A phenylalanine on a loop, beside strands bearing hydrophobic side chains and arginines, marked the binding site on this target, a type II toxin-antitoxin system HicA family toxin from Mucilaginibacter. All structures and binding effects here were model predictions, and experiments might show otherwise.

Target sequence: MLTLTTHTLEKLEMLLKTSGYRVRYEKGNFKTGACLLQSSKMIVVNKFSNLESRIQSLVELLRELEIDHKQLDEKQIAFLHQLKQTNLQL

Starting nanobody: QVQLVEYGGGSVQAGGYLRLSCVASGSTSGILLTGWYRQAPGKERELVASIFSDGEIIYADSVKGRFTISRDNAKNTVYLQMNSLKPEDTAVYYCAAIHLDGYVTLYWGQGTQVTVSS

The predicted pose of the binder on its target:
């Protein structure tokens, strides 16, 4: 079970940052998404989204992206595995 | 849709200078970032410099102090002033933009050749 808290959001952001992604919050009319610029990786989060939407969007992105495990610690790897199981929590 | 066109490439001797321009057209109000990338023969495309809509600037270490990125919003143009050019700066220089309208989308220009002779 993934709790919808600011702590959960911070853990998701840190997982992305440790995996080599730059995370930016931007205002606009767009769906939160990723952009891969060769040696530059970026996640752009819609600043108008609420906490629950941000968490859902980052979880979806983490499931779709290839995440480099080289720099991840054991807690982060366990968290990533937990996220891959979340779609069974209907 | 955003279209990007690069101008200002050419040949110059080492120690010289060039100024590149990237002109954006189309739905330019949604651009978050415009940047310059380069690709030398046999190498991967690499970041040179980028400028965000809020004014934050990033330079690659290899060009810091020699290259300057700037923007003219009235002309939808981003410039790269390249000073103290070296033969290793020889590459095709590409303009790229990250666009936020419905989705996060990346656009590339066609590229402009920069050749620096020793």
């Amino acid at each position: 079970m993934l709790t919808l808290t600011t702590h959960t959001l911070e853990k998701l952001e840190m997982l992305l940052k440790t995996s080599g992604y730059r995370v930016r919050y931007e205002k606009g009319n767009f769906k939160t998404g990723a952009c891969l610029l060769q040696s530059s990786k970026m996640i752009v989060v819609n600043k108008f989204s609420n906490l629950e939407s941000r968490i859902q969007s980052l979880v979806e992105l983490l499931r779709e992206l290839e995440i480099d495990h080289k720099q991840l610690d054991e807690k982060q790897i366990a968290f990533l595995h937990q996220l891959k199981q979340t779609n069974l929590q209907l | 849709q955003v279209q990007l066109v690069e101008y200002g490439g050419g040949s110059v001797q080492a120690g010289g200078y060039l100024r590149l321009s990237c002109v954006a057209s189309g739905s330019t109000s949604g651009i978050l970032l415009t940047g310059w990338y380069r690709q030398a023969p046999g190498k991967e495309r690499e970041l040179v410099a980028s400028i965000f809509s809020d004014g934050e600037i990033i330079y690659a270490d290899s060009v810091k102090g020699r290259f300057t990125i700037s923007r003219d919003n009235a002309k939808n143009t981003v410039y790269l002033q390249m000073n103290s050019l070296k033969p290793e700066d020889t590459a095709v220089y590409y303009c790229a933009a990250i666009h936020l309208d419905g989705y996060v989308t990346l656009y590339w220009g066609q590229g402009t050749q920069v050749t620096v002779s020793s």

Numbering runs sequentially along each chain and follows no antibody scheme. The binder's CDR3 lay across target Phe30, Cys35, Leu37, Met42 and Val44, while CDR2 faced target Arg22 and Arg24. Every substitution was made in the binder, and each step was compared with the parent sequence, the best design up to that point.

## Step 1: Val104Gly/Leu106Phe

In CDR3, Val104 rested on target Phe30, Gly33 and Val44, and Leu106 on target Cys35 and Leu37. The binder was modified through Val104Gly/Leu106Phe, and its predicted affinity fell sharply. No reliable pose emerged. Lost packing or crowding by the ring could have been responsible.

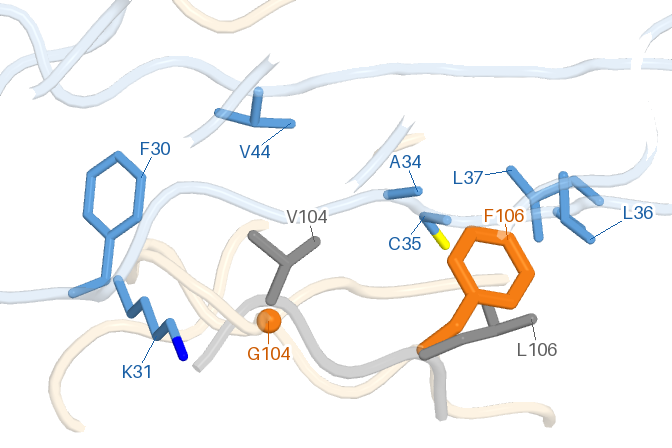
Val104Gly/Leu106Phe is overlaid on the parent's pose, with old side chains gray, new ones orange and target residues, including Phe30, Cys35 and Leu37, blue. Here and below, any dashes link polar atoms that lie close in one sampled model; the description keeps to bonds found in a majority of the models.

## Step 2: Phe52Trp

Phe52 in CDR2 lay against target Arg24 and Met42. The binder bearing Phe52Trp was predicted to engage the target about as tightly as the parent sequence, which was retained. Tryptophan met the same partners, so its larger ring apparently added little.

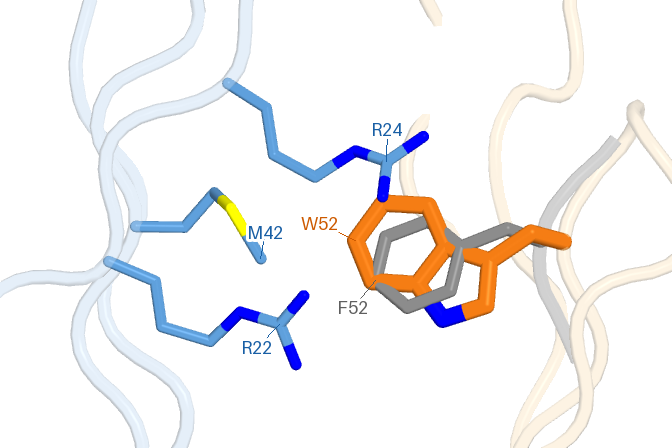
Phe52Trp is shown with target Arg22, Arg24 and Met42.

## Step 3: Asp54Pro/Leu100Ile

Asp54Pro/Leu100Ile changed a CDR2 aspartate paired with target Arg24 and a CDR3 leucine touching target Glu26, Phe30 and Val44. What followed was impaired predicted binding. The pose was uncertain, and either the lost charge or the altered side-chain shapes may have mattered.

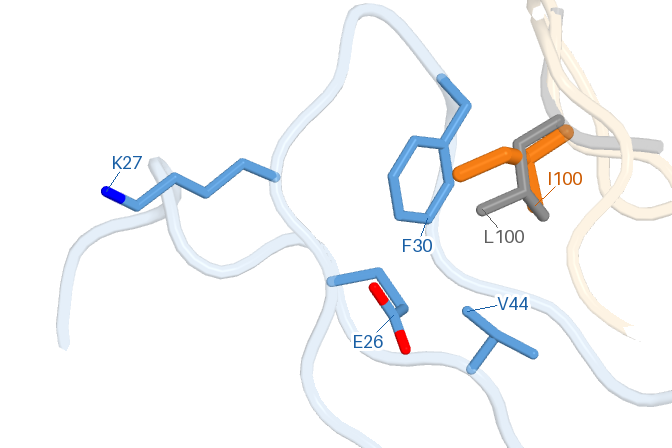
Leu100Ile is shown with target Glu26, Phe30 and Val44.

## Step 4: Phe52Trp/Asp101Leu

Binder Phe52 contacted target Arg24 and Met42, while Asp101 in CDR3 only grazed target Asn29 and Phe30. Introducing Phe52Trp/Asp101Leu gave roughly steady computed binding, and the parent stayed. Tryptophan also reached target Arg22, to no evident benefit, and leucine remained peripheral.

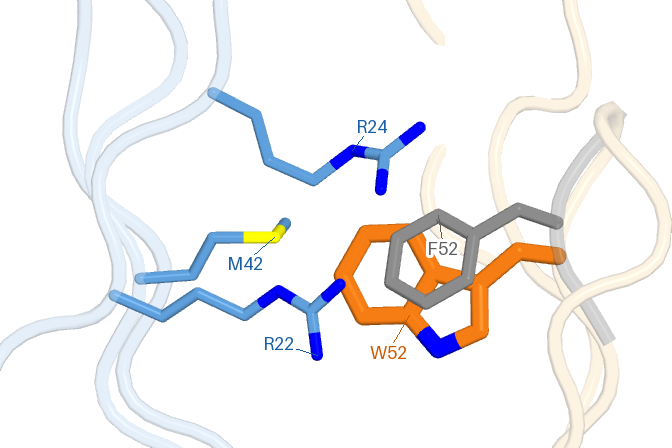
Phe52Trp appears beside target Arg22, Arg24 and Met42.

## Step 5: Phe52Thr/Leu100Val

Binder Phe52 covered target Arg24 and Met42, and binder Leu100 met target Glu26, Phe30 and Val44. With Phe52Thr/Leu100Val, modelled affinity dropped steeply. The binder could not be placed with confidence. Both replacements were smaller, suggesting lost packing at either position or both.

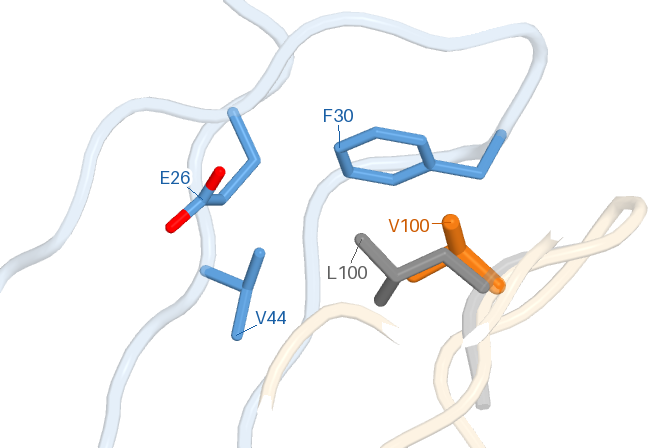
Leu100Val is shown with target Glu26, Phe30 and Val44.

## Step 6: Ile58Tyr/Val104Tyr

Ile58 in CDR2 leaned on target Arg22, and binder Val104 on target Phe30, Gly33 and Val44. The binder bearing Ile58Tyr/Val104Tyr was expected to hold far less tightly than the parent sequence. Its placement was unresolved, though either bulky ring might have obstructed the fit.

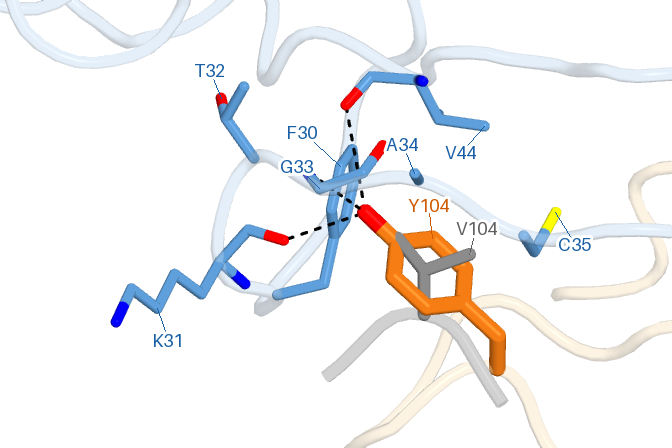
Val104Tyr is shown with target Phe30, Gly33 and Val44.

## Step 7: Ile98Gln

Ile98Gln changed a CDR3 residue seated on target Cys35 and Met42. Severe impairment of predicted binding followed, with no dependable pose. A polar amide probably suited these greasy, sulfur-containing neighbors poorly.

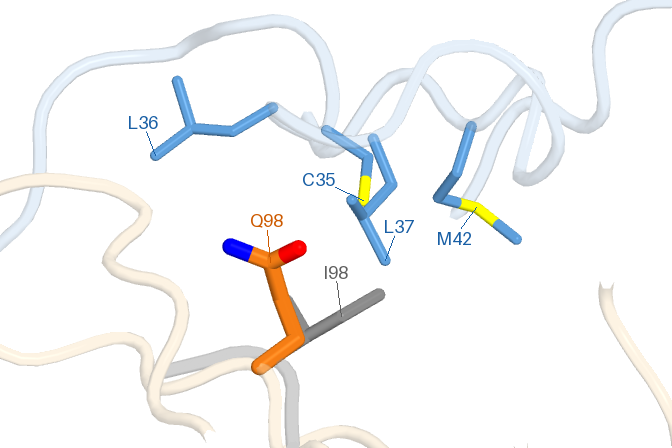
Ile98Gln is shown with target Cys35, Leu37 and Met42.

## Step 8: Leu100Arg

Binder Leu100 nestled among target Glu26, Phe30 and Val44. Introducing Leu100Arg gave much looser modelled binding and left the pose in doubt. Although arginine can pair with glutamate, its length and charge were probably ill suited to this largely hydrophobic spot.

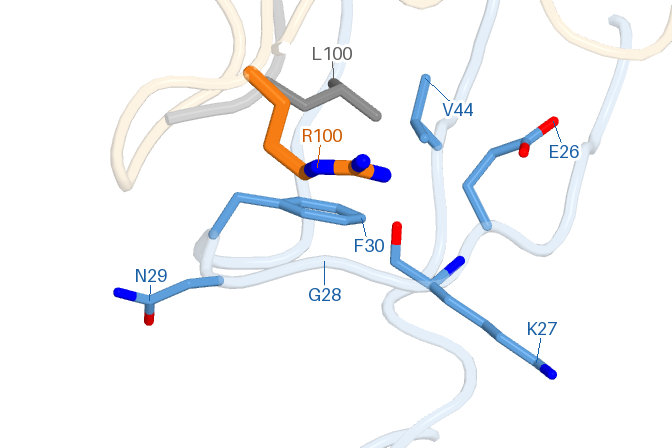
Leu100Arg is overlaid on the parent's pose near target Glu26, Phe30 and Val44.

## Step 9: Val104Thr

Binder Val104 sat against target Phe30, Gly33 and Val44. When the binder was modified through Val104Thr, its predicted affinity fell greatly, and no trustworthy pose remained. Threonine trades a methyl for a hydroxyl, whose burial may have cost more than this parent could afford.

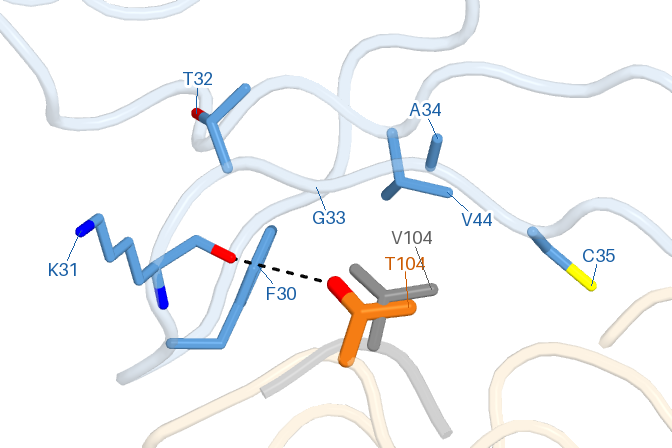
Val104Thr is shown with target Phe30, Gly33 and Val44.

## Step 10: Gly102Thr/Leu106Phe

Gly102 in CDR3 made backbone-to-backbone hydrogen bonds with target Asn29 and Lys31, while binder Leu106 touched target Cys35 and Leu37. The binder bearing Gly102Thr/Leu106Phe was computed to engage far less tightly than the parent sequence. Its contacts could not be established. Threonine may have restricted the loop's backbone, but Leu106Phe, shared with step 1, was also suspect.

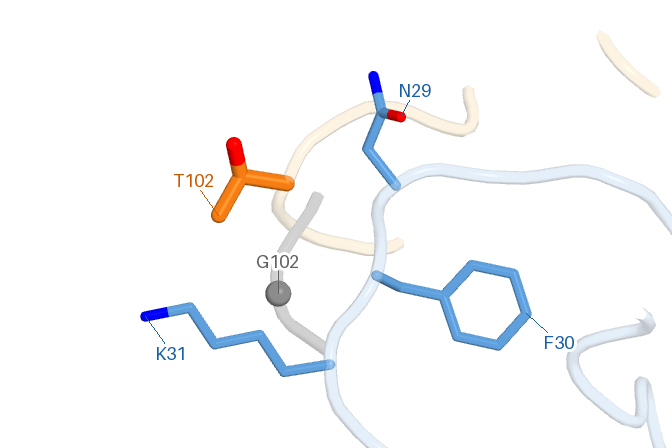
Gly102Thr is shown with target Asn29, Phe30 and Lys31.

## Step 11: Gly30Asn/Ile58Glu

Gly30Asn/Ile58Glu changed a CDR1 glycine with no lasting target contact and the isoleucine resting on target Arg22. What followed was enhanced predicted binding, and this variant replaced the starting design as parent. Binder Glu58 formed a salt bridge with that arginine, which binder Phe52 now touched too, while the asparagine found no steady partner. Charge pairing was the likelier cause, though neither substitution was tested alone.

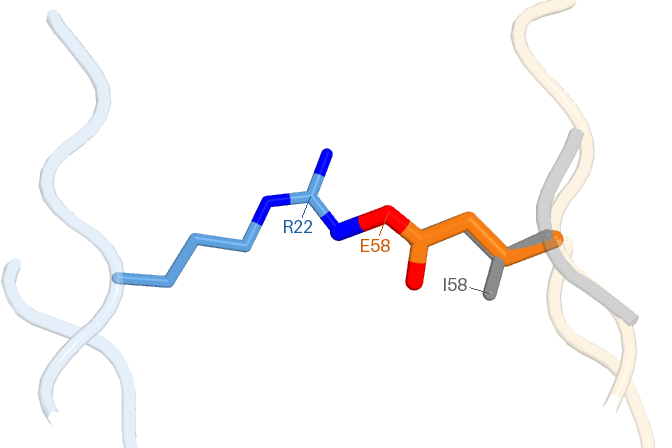
Ile58Glu is shown with target Arg22.

## Step 12: Ile98Phe

Binder Ile98 lay on target Cys35 and Met42. Introducing Ile98Phe gave far looser predicted binding and no settled pose. Taken with the glutamine result, this suggested that the position needed a particular shape as well as hydrophobicity.

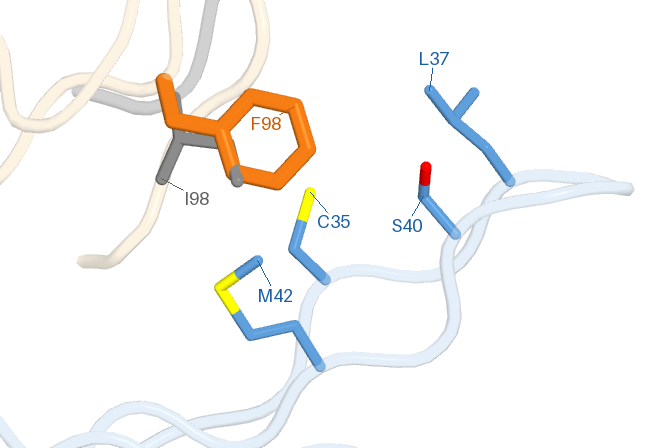
Ile98Phe is shown with target Cys35, Leu37 and Met42.

## Step 13: Leu106Val

In this parent, binder Leu106 rested only on target Leu37. Through Leu106Val, computed affinity rose, and the substitution was carried forward. Valine contacted both Cys35 and Leu37 of the target, and binder Ile98 also reached that leucine. The shorter side chain may have let CDR3 settle closer.

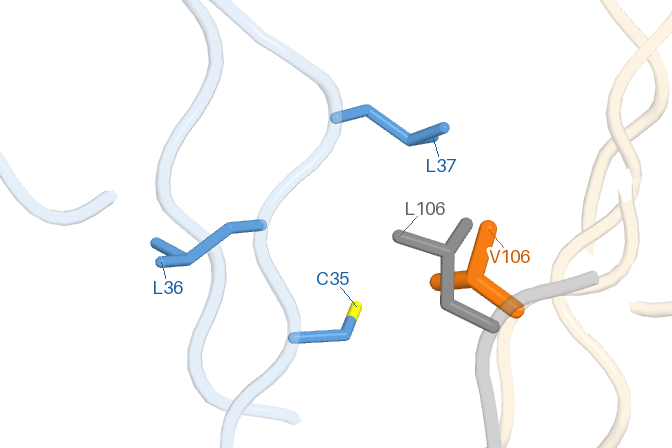
Leu106Val is shown with target Cys35, Leu36 and Leu37.

## Step 14: Leu33Tyr

Leu33 in CDR1 only brushed target Leu37. The binder bearing Leu33Tyr was predicted to engage more tightly than the parent sequence and took its place. Tyrosine lightly touched target Leu37, Ser40 and Met42, and binder framework residue Tyr37 gained a hydrogen bond to that serine. The benefit may therefore have been partly indirect.

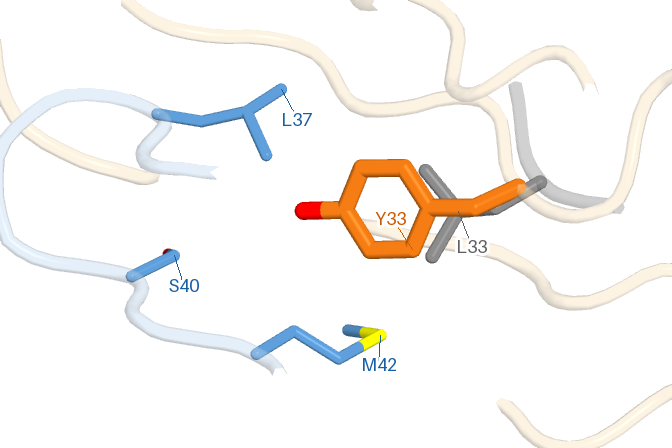
Leu33Tyr is shown with target Leu37, Ser40 and Met42.

## Step 15: Phe52Ala

Phe52Ala changed the residue spanning target Arg22, Arg24 and Met42. A large impairment of modelled binding followed. Alanine kept only a faint contact with target Arg24. Since tryptophan had been tolerated, a broad aromatic surface seemed important here.

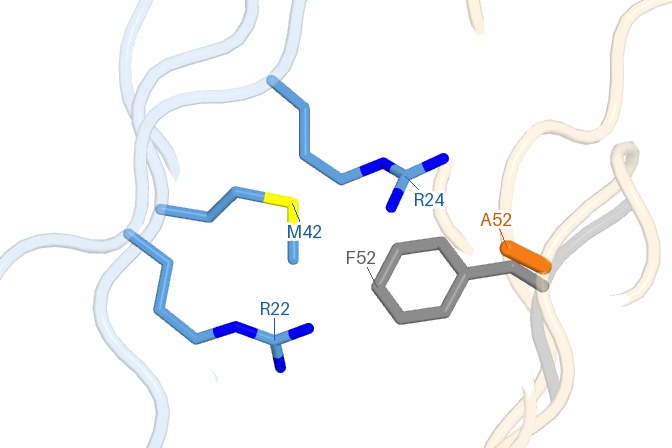
Phe52Ala is shown with target Arg22, Arg24 and Met42.

## Step 16: Val104Thr

Binder Val104 now contacted target Phe30, Gly33, Cys35 and Val44. Introducing Val104Thr left predicted binding about steady, and valine was retained. Threonine kept only the first two partners, while binder Tyr37 and Trp108 gained packing against target Ser40 and Gln38, respectively. The improved parent perhaps absorbed a change that the starting design could not in step 9.

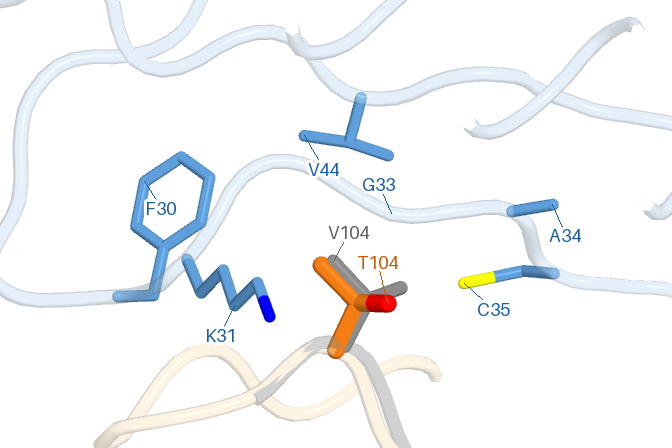
Val104Thr appears beside target Phe30, Gly33, Cys35 and Val44.

## Step 17: Leu100Thr/Val104Leu

Binder Leu100 met target Glu26, Phe30 and Val44, and binder Val104 met target Phe30, Gly33, Cys35 and Val44. With Leu100Thr/Val104Leu, predicted affinity fell. The new leucine preserved valine's contacts, but threonine kept only target Phe30, and binder Leu32 lost target Val44. This thinner packing probably outweighed new contacts elsewhere with target Arg22, Ser39 and Ser40, although the substitutions were not separated.

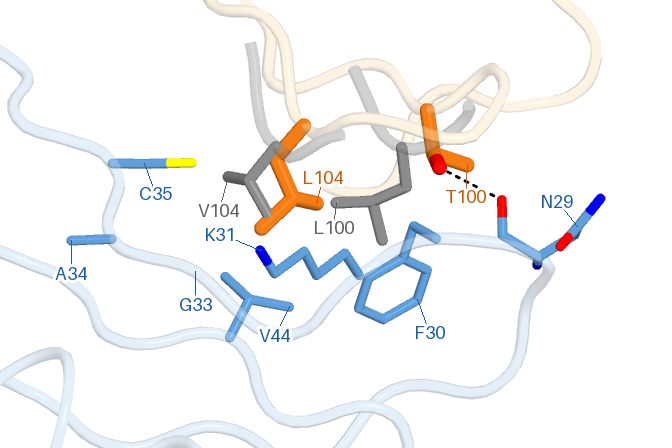
Leu100Thr/Val104Leu is shown with target Phe30, Gly33, Cys35 and Val44.

## Step 18: Glu58Trp/Asp101Glu

Binder Glu58 paired with target Arg22, and binder Asp101 skimmed target Asn29 and Phe30. The binder bearing Glu58Trp/Asp101Glu was expected to hold about as tightly as the parent sequence, which stayed. Position 101 remained marginal, and tryptophan made no lasting contact. Binder Glu56 took over the salt bridge and binder Tyr33 settled against target Leu37, possibly compensating.

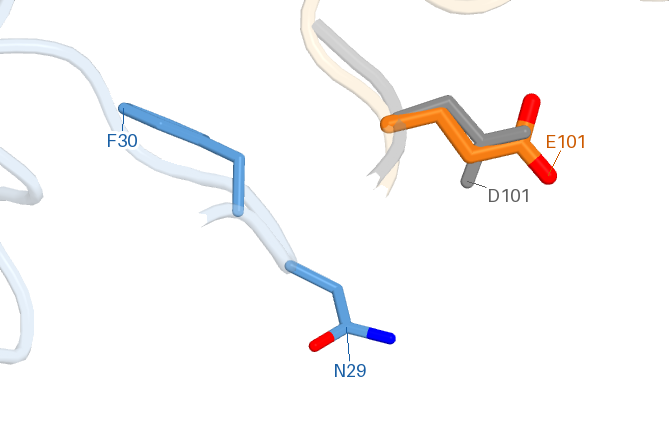
Asp101Glu is shown with target Asn29 and Phe30.

## Step 19: Glu58Arg/Ala96Gly

Glu58Arg/Ala96Gly changed the glutamate paired with target Arg22 and a CDR3 alanine that scarcely reached target Leu37. There was essentially no net effect on computed binding, and neither substitution was kept. Glycine stayed peripheral, while the new arginine lay against target Arg22 despite their like charges. Binder Glu56 again bridged to that target residue, which, with added packing by binder Tyr33 and Tyr37, may have offset the repulsion.

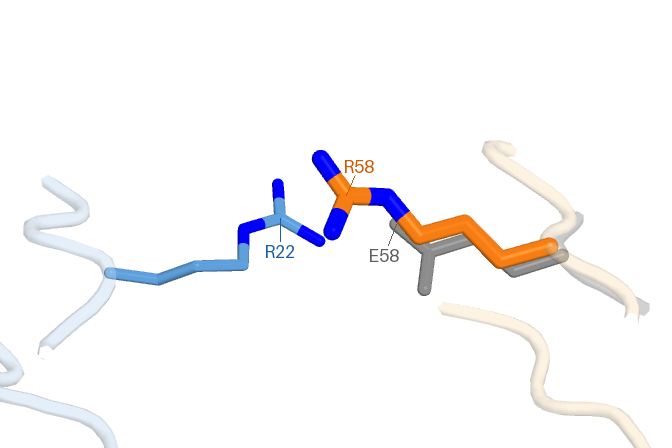
Glu58Arg is shown with target Arg22.

## The resulting design

The best design carried Gly30Asn/Leu33Tyr/Ile58Glu/Leu106Val. It had a confidently modelled interface and was predicted to bind far better than the starting nanobody.

Final sequence: QVQLVEYGGGSVQAGGYLRLSCVASGSTSNILYTGWYRQAPGKERELVASIFSDGEIEYADSVKGRFTISRDNAKNTVYLQMNSLKPEDTAVYYCAAIHLDGYVTVYWGQGTQVTVSS

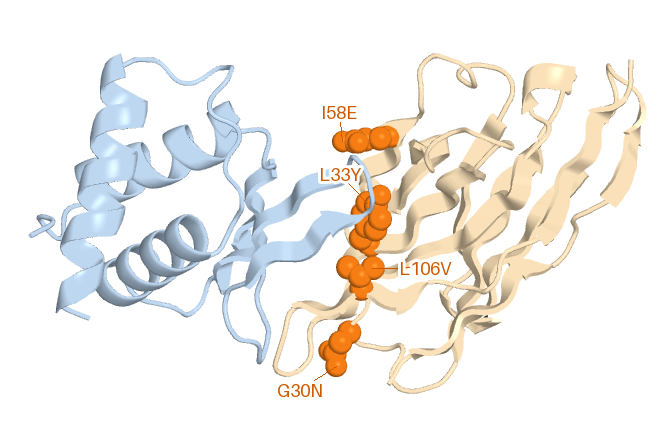
The whole final complex is shown with the target pale blue, the binder pale orange and side chains differing from the start as orange spheres.

## What the predictions favored

The predictions favored closely fitting aliphatic side chains in CDR3: Ile98, Leu100, Val104 and Val106, covering target Phe30, Cys35, Leu37, Met42 and Val44. Binder Gly102 supplied backbone hydrogen bonds to the target loop, while binder Leu32, Tyr37 and Trp108 extended the packing. Tyrosine was preferred to leucine at binder position 33, near target Ser40.

In CDR2, they favored an aromatic residue at 52 and acidic neighbors facing the target arginines, with binder Asp54 and Glu56 paired to target Arg24 and binder Glu58 to target Arg22. Glu58 appeared replaceable when binder Glu56 took over its partner, and peripheral position 101 also tolerated change.

The binder changes to avoid were glutamine or phenylalanine at 98, arginine at 100 and loss of the ring at 52. Every variant that replaced Leu100 or put phenylalanine at 106 had weaker predicted binding, though most carried a second substitution. Threonine at 104 was tolerated only in an improved parent, leaving valine the safer choice.